# Editing a minibinder against an excinuclease ABC C subunit domain protein

The target is a bacterial excinuclease ABC C subunit domain protein.

Target sequence: MGSGPPATLCVALRAGIMVNMYFFTYVLKSKVDHKLYVGWTIDLKKRLDQHNKGLVESTKSRKPFKLVYFEGCLSKEKAIRREKQLKTGFGRAYLKRRI

Starting binder: DDKEILKEFIKHLLGQVPDDDEEHKEEIEEIKNNLKEFIEELEDVKSKKDLKKLFEKFAEKAVKILQKIKDEDFLEYAQNVFQIALQLIAMFLQ

Predicted starting complex, target first:
């Protein structure tokens, strides 16, 4: 019997318990101005809802939004760094090819 | 609607799985099929109880796929994909 994934991972997956906490760098597109917004979060569902309910001051006037891209990673610092990268001109060119 | 949002999250993840990795072609197809089946079966979900059952089915298939993978780097990739999917689905079980 070969070993599969670690027993802890298998149990966690079946029980719905996350072994790792993923951080998301995400990109929204405003349906009002058609421009992008880049952010990061640990909860995409909650954050998208916050933007669309007008609870995020910086995007309140631009709602509603559509999620058009995200990346997951295991480091908060990497997600923050990626957010900054995607806000640059280089980041915009990258997103244009992916959206 | 929560169901449509979740479907879009999983479709985006599915679109990120590579099409042109010849070395892991069969494993990639199994990963994609598990994600596609979740999306298709999500249409019939009418409650959080239904979603929990579908989540458990998805997780069981994910474990079976992971158990077939011998390449440690590709296993890590596949684990990340399935863990991200499970985290996304779990956001809708609360």
């Amino acid at each position: 019997m070969g070993s599969g994934p670690p027993a802890t991972l298998c149990v966690a997956l079946r029980a719905g318990i996350m072994v790792n906490m993923y951080f998301f760098t995400y990109v929204l597109k405003s349906k009002v101005d058609h421009k992008l917004y880049v952010g990061w979060t640990i909860d995409l569902k909650k954050r998208l809802d916050q933007h669309n309910k007008g609870l995020v001051e910086s995007t309140k006037s631009r709602k509603p939004f559509k999620l058009v891209y995200f990346e997951g990673c295991l480091s908060k610092e990497k997600a923050i760094r990626r957010e900054k990268q995607l806000k640059t001109g280089f980041g915009r060119a990258y997103l244009k090819r992916r959206i | 609607d929560d169901k449509e949002i979740l479907k879009e999250f999983i479709k985006h993840l599915l679109g990120q799985v590579p099409d042109d990795d010849e070395e892991h072609k069969e494993e990639i197809e199994e990963i994609k099929n598990n994600l596609k089946e979740f999306i298709e079966e999500l249409e019939d979900v009418k409650s959080k109880k239904d979603l929990k059952k579908l989540f458990e089915k998805f997780a069981e298939k994910a474990v079976k796929i992971l158990q077939k993978i011998k390449d440690e780097d590709f296993l890590e990739y596949a684990q990340n994909v399935f863990q991200i999917a499970l985290q996304l689905i779990a956001m809708f079980l609360q």

Every structure and outcome here reflects a prediction model's view of the interface, not a lab measurement.

## L to W at position 13, E to R at position 56

Per the model, L to W at position 13 with E to R at position 56 probably leaves recognition of the target intact. In binder helix 1, L13 only grazes target F70, while the larger W13 rests against it. Position 56, in helix 3, makes no lasting contact with either charge.

The binder shifts, and its Q83 gains a hydrogen bond to target Y22, but contacts with target C10, L13 and M18 are lost. Gains and losses may cancel. The starting design remains the parent sequence, the one on which the next mutant is built.

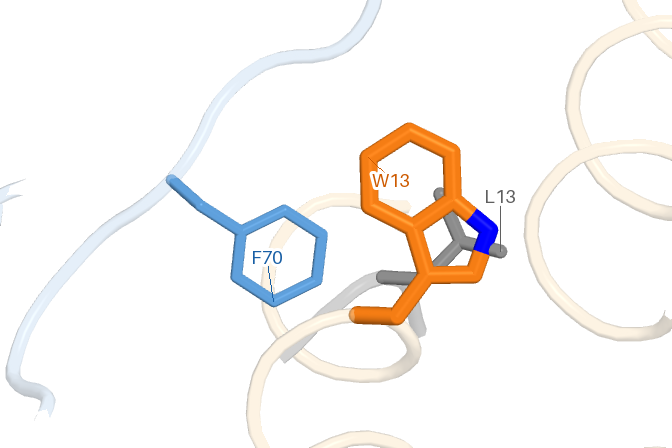
L to W at position 13 beside target F70, with the old side chain in gray, the new one in orange and the target in blue. Here and below, any dashes link polar atoms that lie close in one sampled model; the description keeps to bonds found in a majority of the models.

## Q to E at position 67

In this model, Q to E at position 67 appears to make the design better at binding the target. Q67, in binder helix 3, has no steady partner. Glutamate is similar in size but negatively charged, and it forms a salt bridge with target R14 while touching target P5.

Binder E60 also pairs with that arginine, and binder L75 reaches the same proline. The added charge plausibly settles this whole edge of the interface. E67 joins the parent sequence.

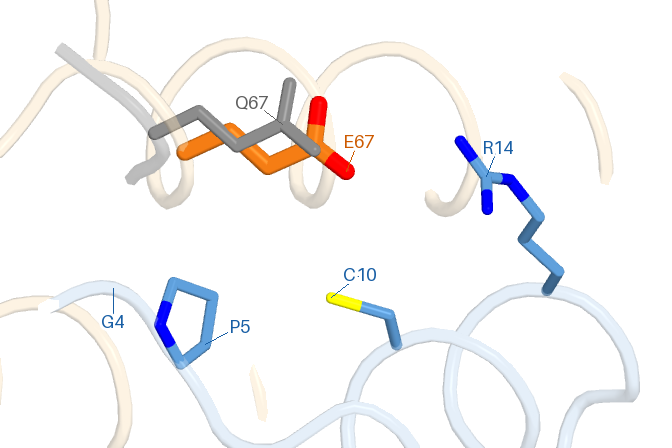
Q to E at position 67, with target G4, P5, C10 and R14.

## L to F at position 66, F to W at position 92

With L to F at position 66 and F to W at position 92, the binder is predicted to hold the target far more loosely. In helix 3, position 66 trades target P5 for target L9. In helix 4, W92 lies against target K45, as F92 does.

Binder V63 and E67 both lose their hold on target R14, and binder L75 leaves target P5. Extra bulk may disturb the fit along this edge, though the two edits' effects cannot be separated. Neither is kept.

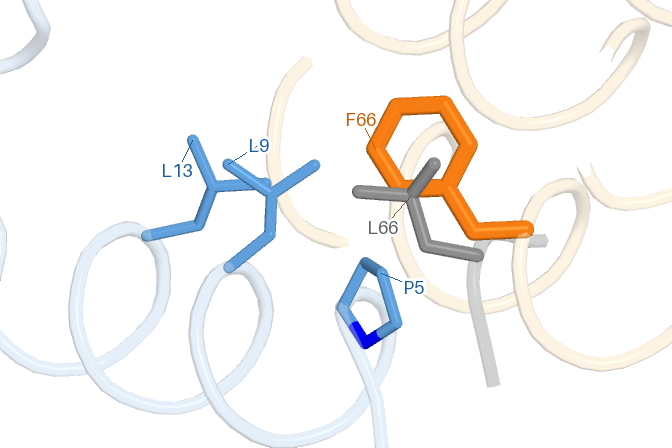
L to F at position 66, with target P5, L9 and L13.

## H to I at position 12, F to Q at position 55

When H to I at position 12 and F to Q at position 55 are modeled, the complex is stabilized. Binder H12, in helix 1, touches target Y69 and F70 and hydrogen bonds to the latter's backbone. Isoleucine gives up that bond but covers more of the target strand, from L67 through F70.

In helix 3, binder F55 sits against target G16, which Q55 only brushes. Elsewhere, binder E72 reaches target G2, and binder Q83 loses a hydrogen bond to the backbone of target N20. Broader nonpolar coverage of the strand is a plausible benefit, but neither edit is tested alone. Both enter the parent sequence.

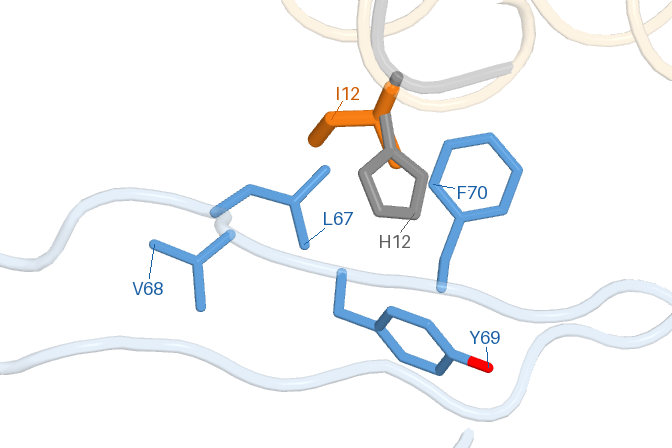
H to I at position 12, with target L67, V68, Y69 and F70.

## A to V at position 59

Per the model, A to V at position 59 probably leaves target recognition unchanged. The alanine in binder helix 3 scarcely reaches target L13 and R14, and valine's extra methyl groups close the gap. Meanwhile, binder E72 slips off target G2. Filling a small space does not necessarily improve a design, and the parent sequence keeps A59.

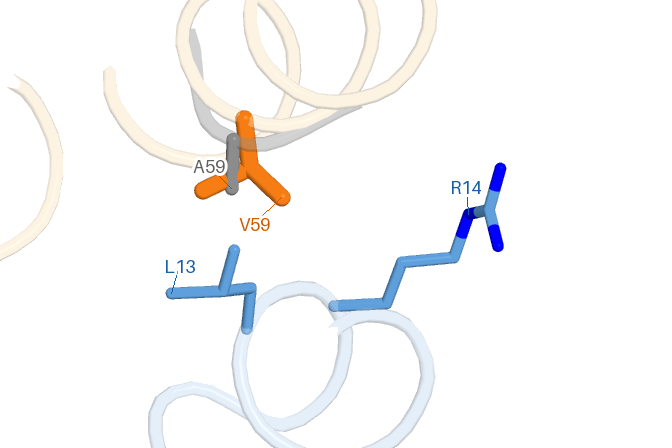
A to V at position 59, with target L13 and R14.

## F to Y at position 92

In this model, F to Y at position 92 appears to leave the design worse at binding. Either ring, near the end of helix 4, leans on target K45, so the differences lie with its neighbors. Binder M91 gains a backbone hydrogen bond to target K45 but loses target L44, and binder L88 loses target F24.

The added hydroxyl may nudge the helix away from nonpolar contacts worth more than the new bond. F92 stays.

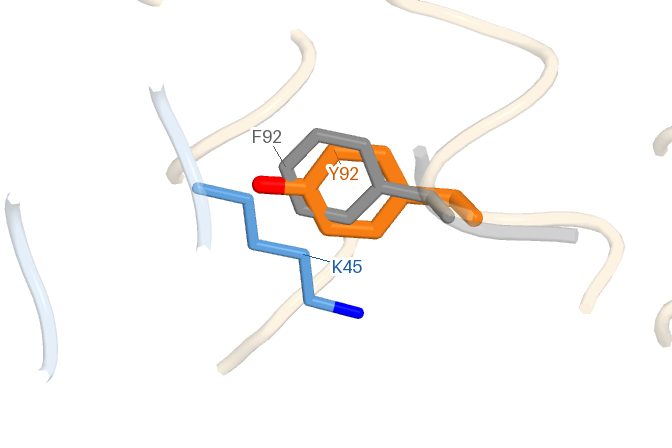
F to Y at position 92, with target K45.

## V to I at position 63

With V to I at position 63, the mutant is expected to bind about as tightly as the parent sequence. Both branched side chains reach from helix 3 to target C10, L13 and R14. Binder A59 gains contact with target L13, while binder L75 loses target P5. The site seems to accept an extra carbon without rewarding it, so V63 stays.

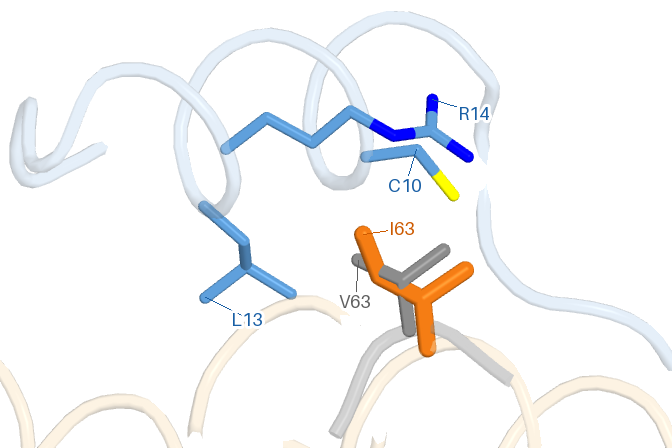
V to I at position 63, with target C10, L13 and R14.

## E to Y at position 72

When E to Y at position 72 is modeled, the stability of the complex is essentially unaffected. E72, in binder helix 4, touches target G2, whereas tyrosine finds no consistent partner. Chain ends are often mobile, so a contact this close to the target's N terminus is probably worth little. The edit is not carried forward.

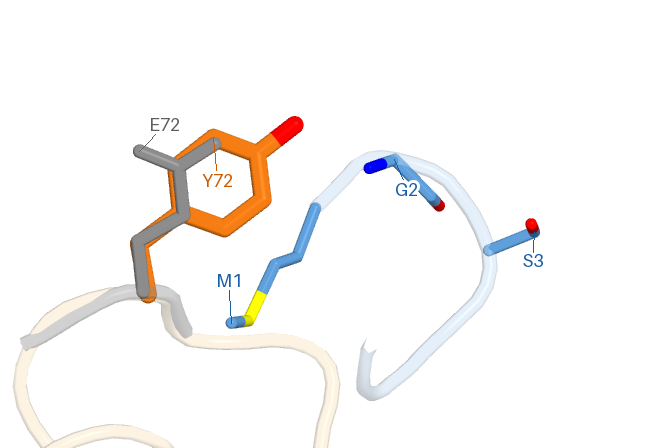
E to Y at position 72, with target M1, G2 and S3.

## V to Y at position 63, Q to W at position 87

Per the model, V to Y at position 63 with Q to W at position 87 probably impairs recognition severely. Tyrosine loses the valine's contacts with target C10, L13 and R14. In helix 4, W87 still meets target Y22 and F24, but lacks the glutamine's contact with target M18 and its hydrogen bond to the Y22 backbone.

The binder shifts. Its Q83 gains a hydrogen bond to target Y22, but its E60 parts from target R14 and its L75 from target G4 and P5. The large rings probably do not fit the original arrangement, though either or both could be responsible. The parent sequence is unchanged.

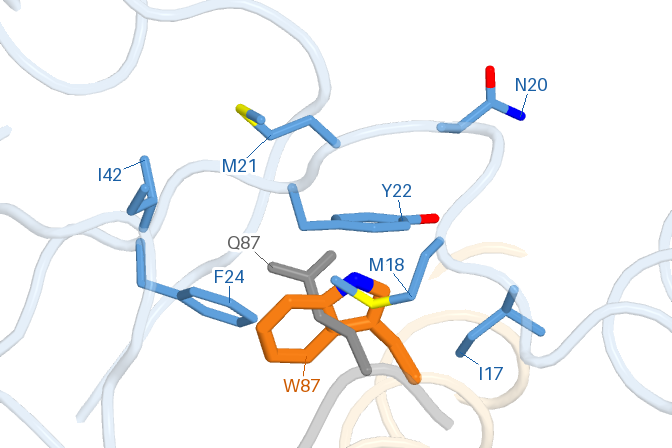
Q to W at position 87, with target residues including M18, N20, Y22 and F24.

## Q to R at position 55, Q to M at position 79

In this model, Q to R at position 55 with Q to M at position 79 appears to improve binding. Binder R55 remains peripheral, skimming target A15 as well as G16. In helix 4, M79 keeps the glutamine's contact with target L9 and extends to target P5. Binder Q83 also gains a hydrogen bond to target Y22.

Flexible, nonpolar methionine should suit a leucine and proline surface, although a contribution from the arginine cannot be excluded. Both edits join the parent sequence.

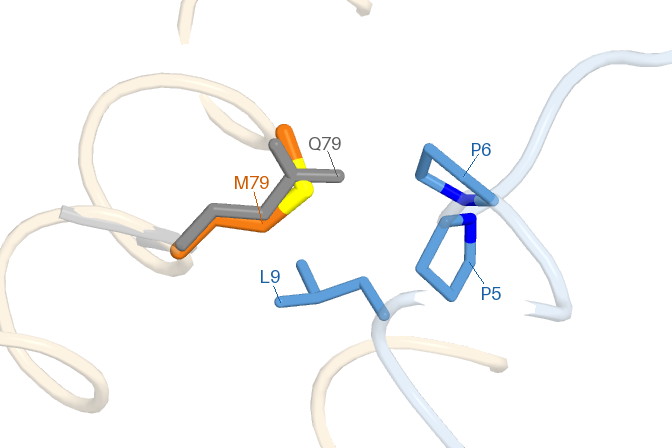
Q to M at position 79, with target P5, P6 and L9.

## R to T at position 55, I to Q at position 84

With R to T at position 55 and I to Q at position 84, the binder is predicted to grip more loosely. Threonine gives up the arginine's faint contact with target A15 and G16. In helix 4, I84 nestles among target Y22, F24 and G72, of which glutamine retains only Y22.

Binder M91 also loses target F24, and binder Q83 loses its hydrogen bond to target Y22. A polar amide probably suits this aromatic patch poorly, though the edit is not tested alone. Both edits are dropped.

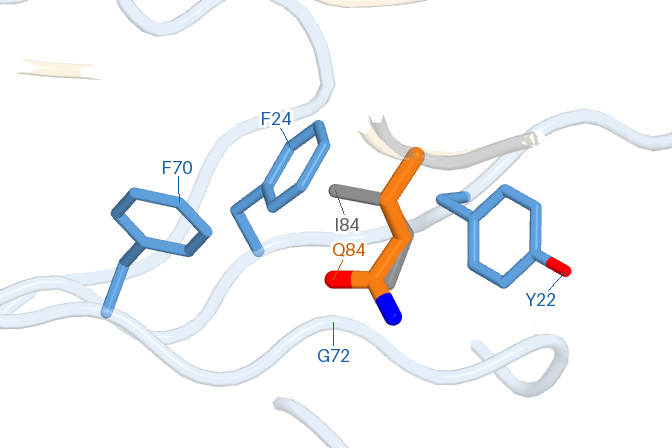
I to Q at position 84, with target Y22, F24, F70 and G72.

## V to I at position 63, Q to K at position 83

When V to I at position 63 and Q to K at position 83 are modeled, the complex is destabilized. Binder I63 keeps the valine's partners. In helix 4, K83 still touches target L9 and Y22 and bonds to target N20, but lacks the glutamine's hydrogen bond to Y22. Binder I84 loses target F24, while binder A59 and E60 add contact with target L13 and R14, respectively.

Since I63 alone is neutral in an earlier parent sequence, lysine is the likelier cause. Unlike glutamine, it is charged and its side chain cannot accept a hydrogen bond. Neither edit is kept.

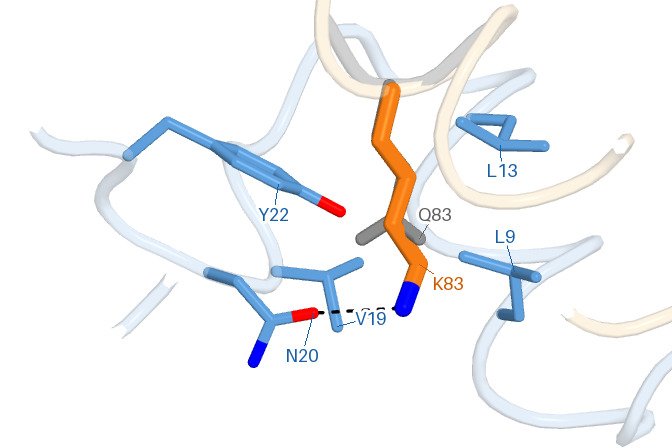
Q to K at position 83, with target residues including L9, N20 and Y22.

## F to M at position 9, Q to T at position 16

Per the model, F to M at position 9 with Q to T at position 16 probably preserves recognition. Both lie in binder helix 1. Methionine keeps the phenylalanine's contacts with target L44, K45 and L67 but misses L48. The shorter threonine loses the glutamine's hydrogen bond to the backbone of target F70. The contacts do not explain why these losses cost so little. The parent sequence stays as it is.

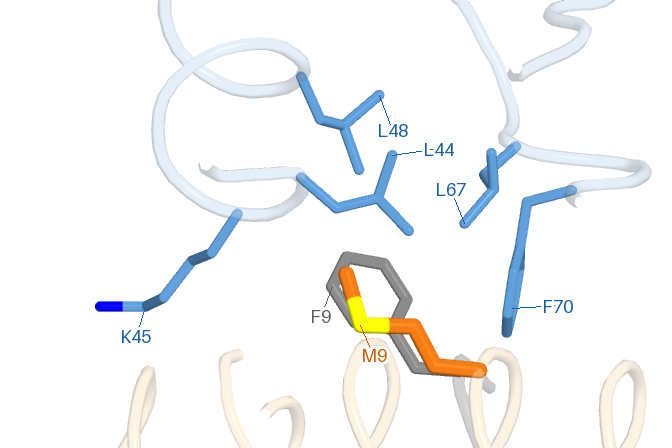
F to M at position 9, with target L44, K45, L48, L67 and F70.

## L to N at position 66, M to L at position 91

In this model, L to N at position 66 with M to L at position 91 appears to weaken binding. The polar N66 leaves target P5 and only grazes target L13. In helix 4, L91 keeps target D43 and K45, adding a backbone hydrogen bond to the latter, but misses the methionine's other partners, F24 and L44.

Binder L75 also loses target G4, and binder N80 no longer rests against target Y22. Reduced nonpolar contact at either edited site could explain the result, and both edits are discarded.

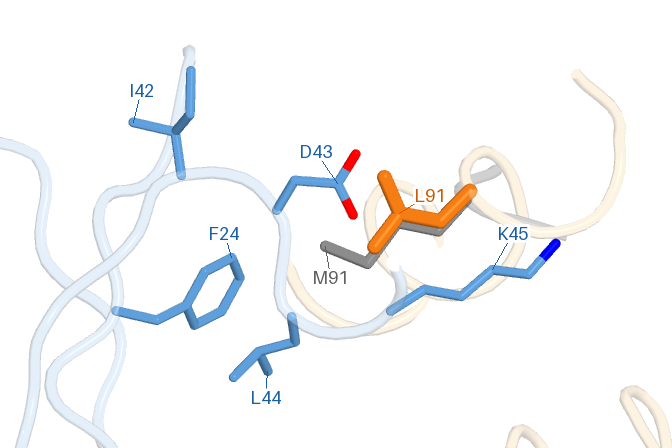
M to L at position 91, with target F24, I42, D43, L44 and K45.

## I to F at position 12

With I to F at position 12, the mutant is expected to bind more loosely. Isoleucine spans target L67 through F70, whereas phenylalanine touches only Y69 and F70, like the original histidine. Being nonpolar is apparently not enough: a compact, branched side chain seems to fit this strand better than either ring. The parent sequence keeps I12.

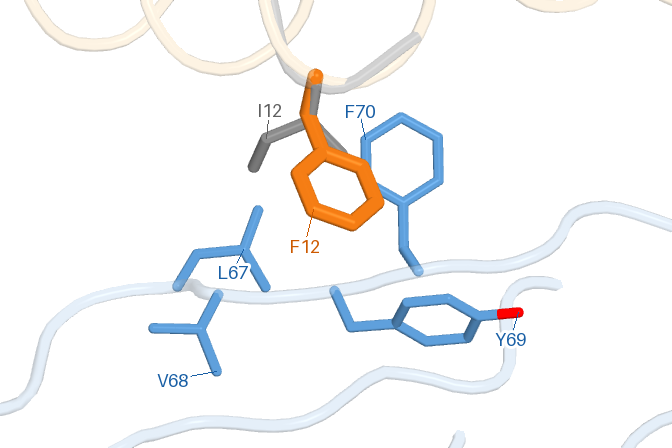
I to F at position 12, with target L67, V68, Y69 and F70.

## V to F at position 63

When V to F at position 63 is modeled, the complex becomes less stable. The ring keeps the valine's contacts with target C10 and R14 but loses target L13. Binder L86 loses that leucine too, and binder E67 leaves target P5, although binder M79 gains target P6.

Together with the isoleucine and tyrosine mutants, this suggests a site with room for a small branched side chain but little for a ring. V63 stays.

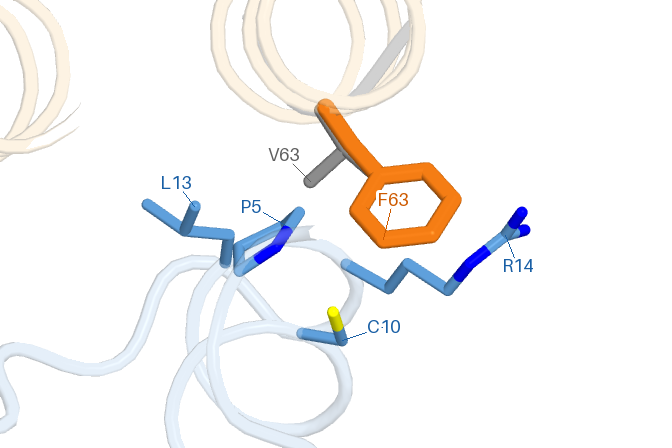
V to F at position 63, with target P5, C10, L13 and R14.

## The resulting design

The best design overall is: DDKEILKEFIKILLGQVPDDDEEHKEEIEEIKNNLKEFIEELEDVKSKKDLKKLREKFAEKAVKILEKIKDEDFLEYAMNVFQIALQLIAMFLQ

It carries H to I at position 12, F to R at position 55 (by way of Q), Q to E at position 67 and Q to M at position 79. It is predicted to bind far better than the starting design, and the model is confident in its interface.

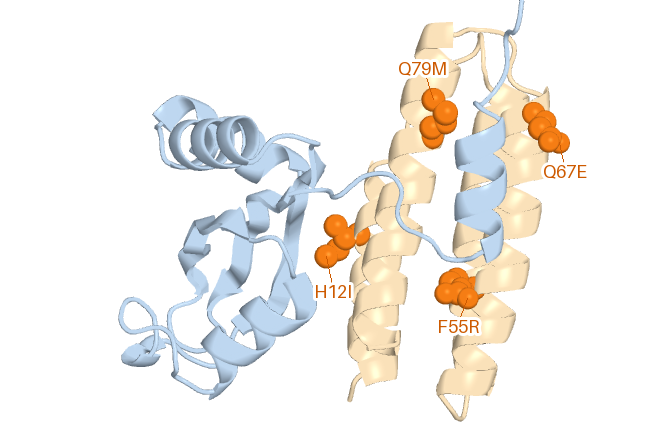
The final complex, with the target in pale blue, the binder in pale orange and the side chains that differ from the start as orange spheres.

## What this target wants from a binder

The predictions favor an interface centered on binder helix 4. Nonpolar I84, L88 and M91 gather around target F24, with binder F92 against target K45 and binder M79 over target P5 and L9. The amides of binder N80, Q83 and Q87 supply hydrogen bonds around target Y22.

In helix 1, they favor branched, nonpolar I12 along the target strand from L67 to F70, and accept phenylalanine or methionine at position 9. In helix 3, they favor valine or isoleucine at 63, leucine at 66 and acidic residues near target R14. In the final model, binder E60 holds that salt bridge while E67 rests on target P5. Positions 56, 59 and 72 tolerate the changes tried.

The predictions disfavor phenylalanine at binder positions 12 and 63, and tyrosine at 92. Paired edits also argue, less directly, against tyrosine at 63, phenylalanine or asparagine at 66, lysine at 83, glutamine at 84, leucine at 91 and tryptophan at 87 or 92. Overall, they favor matching the target's local shape and charge over adding aromatic bulk.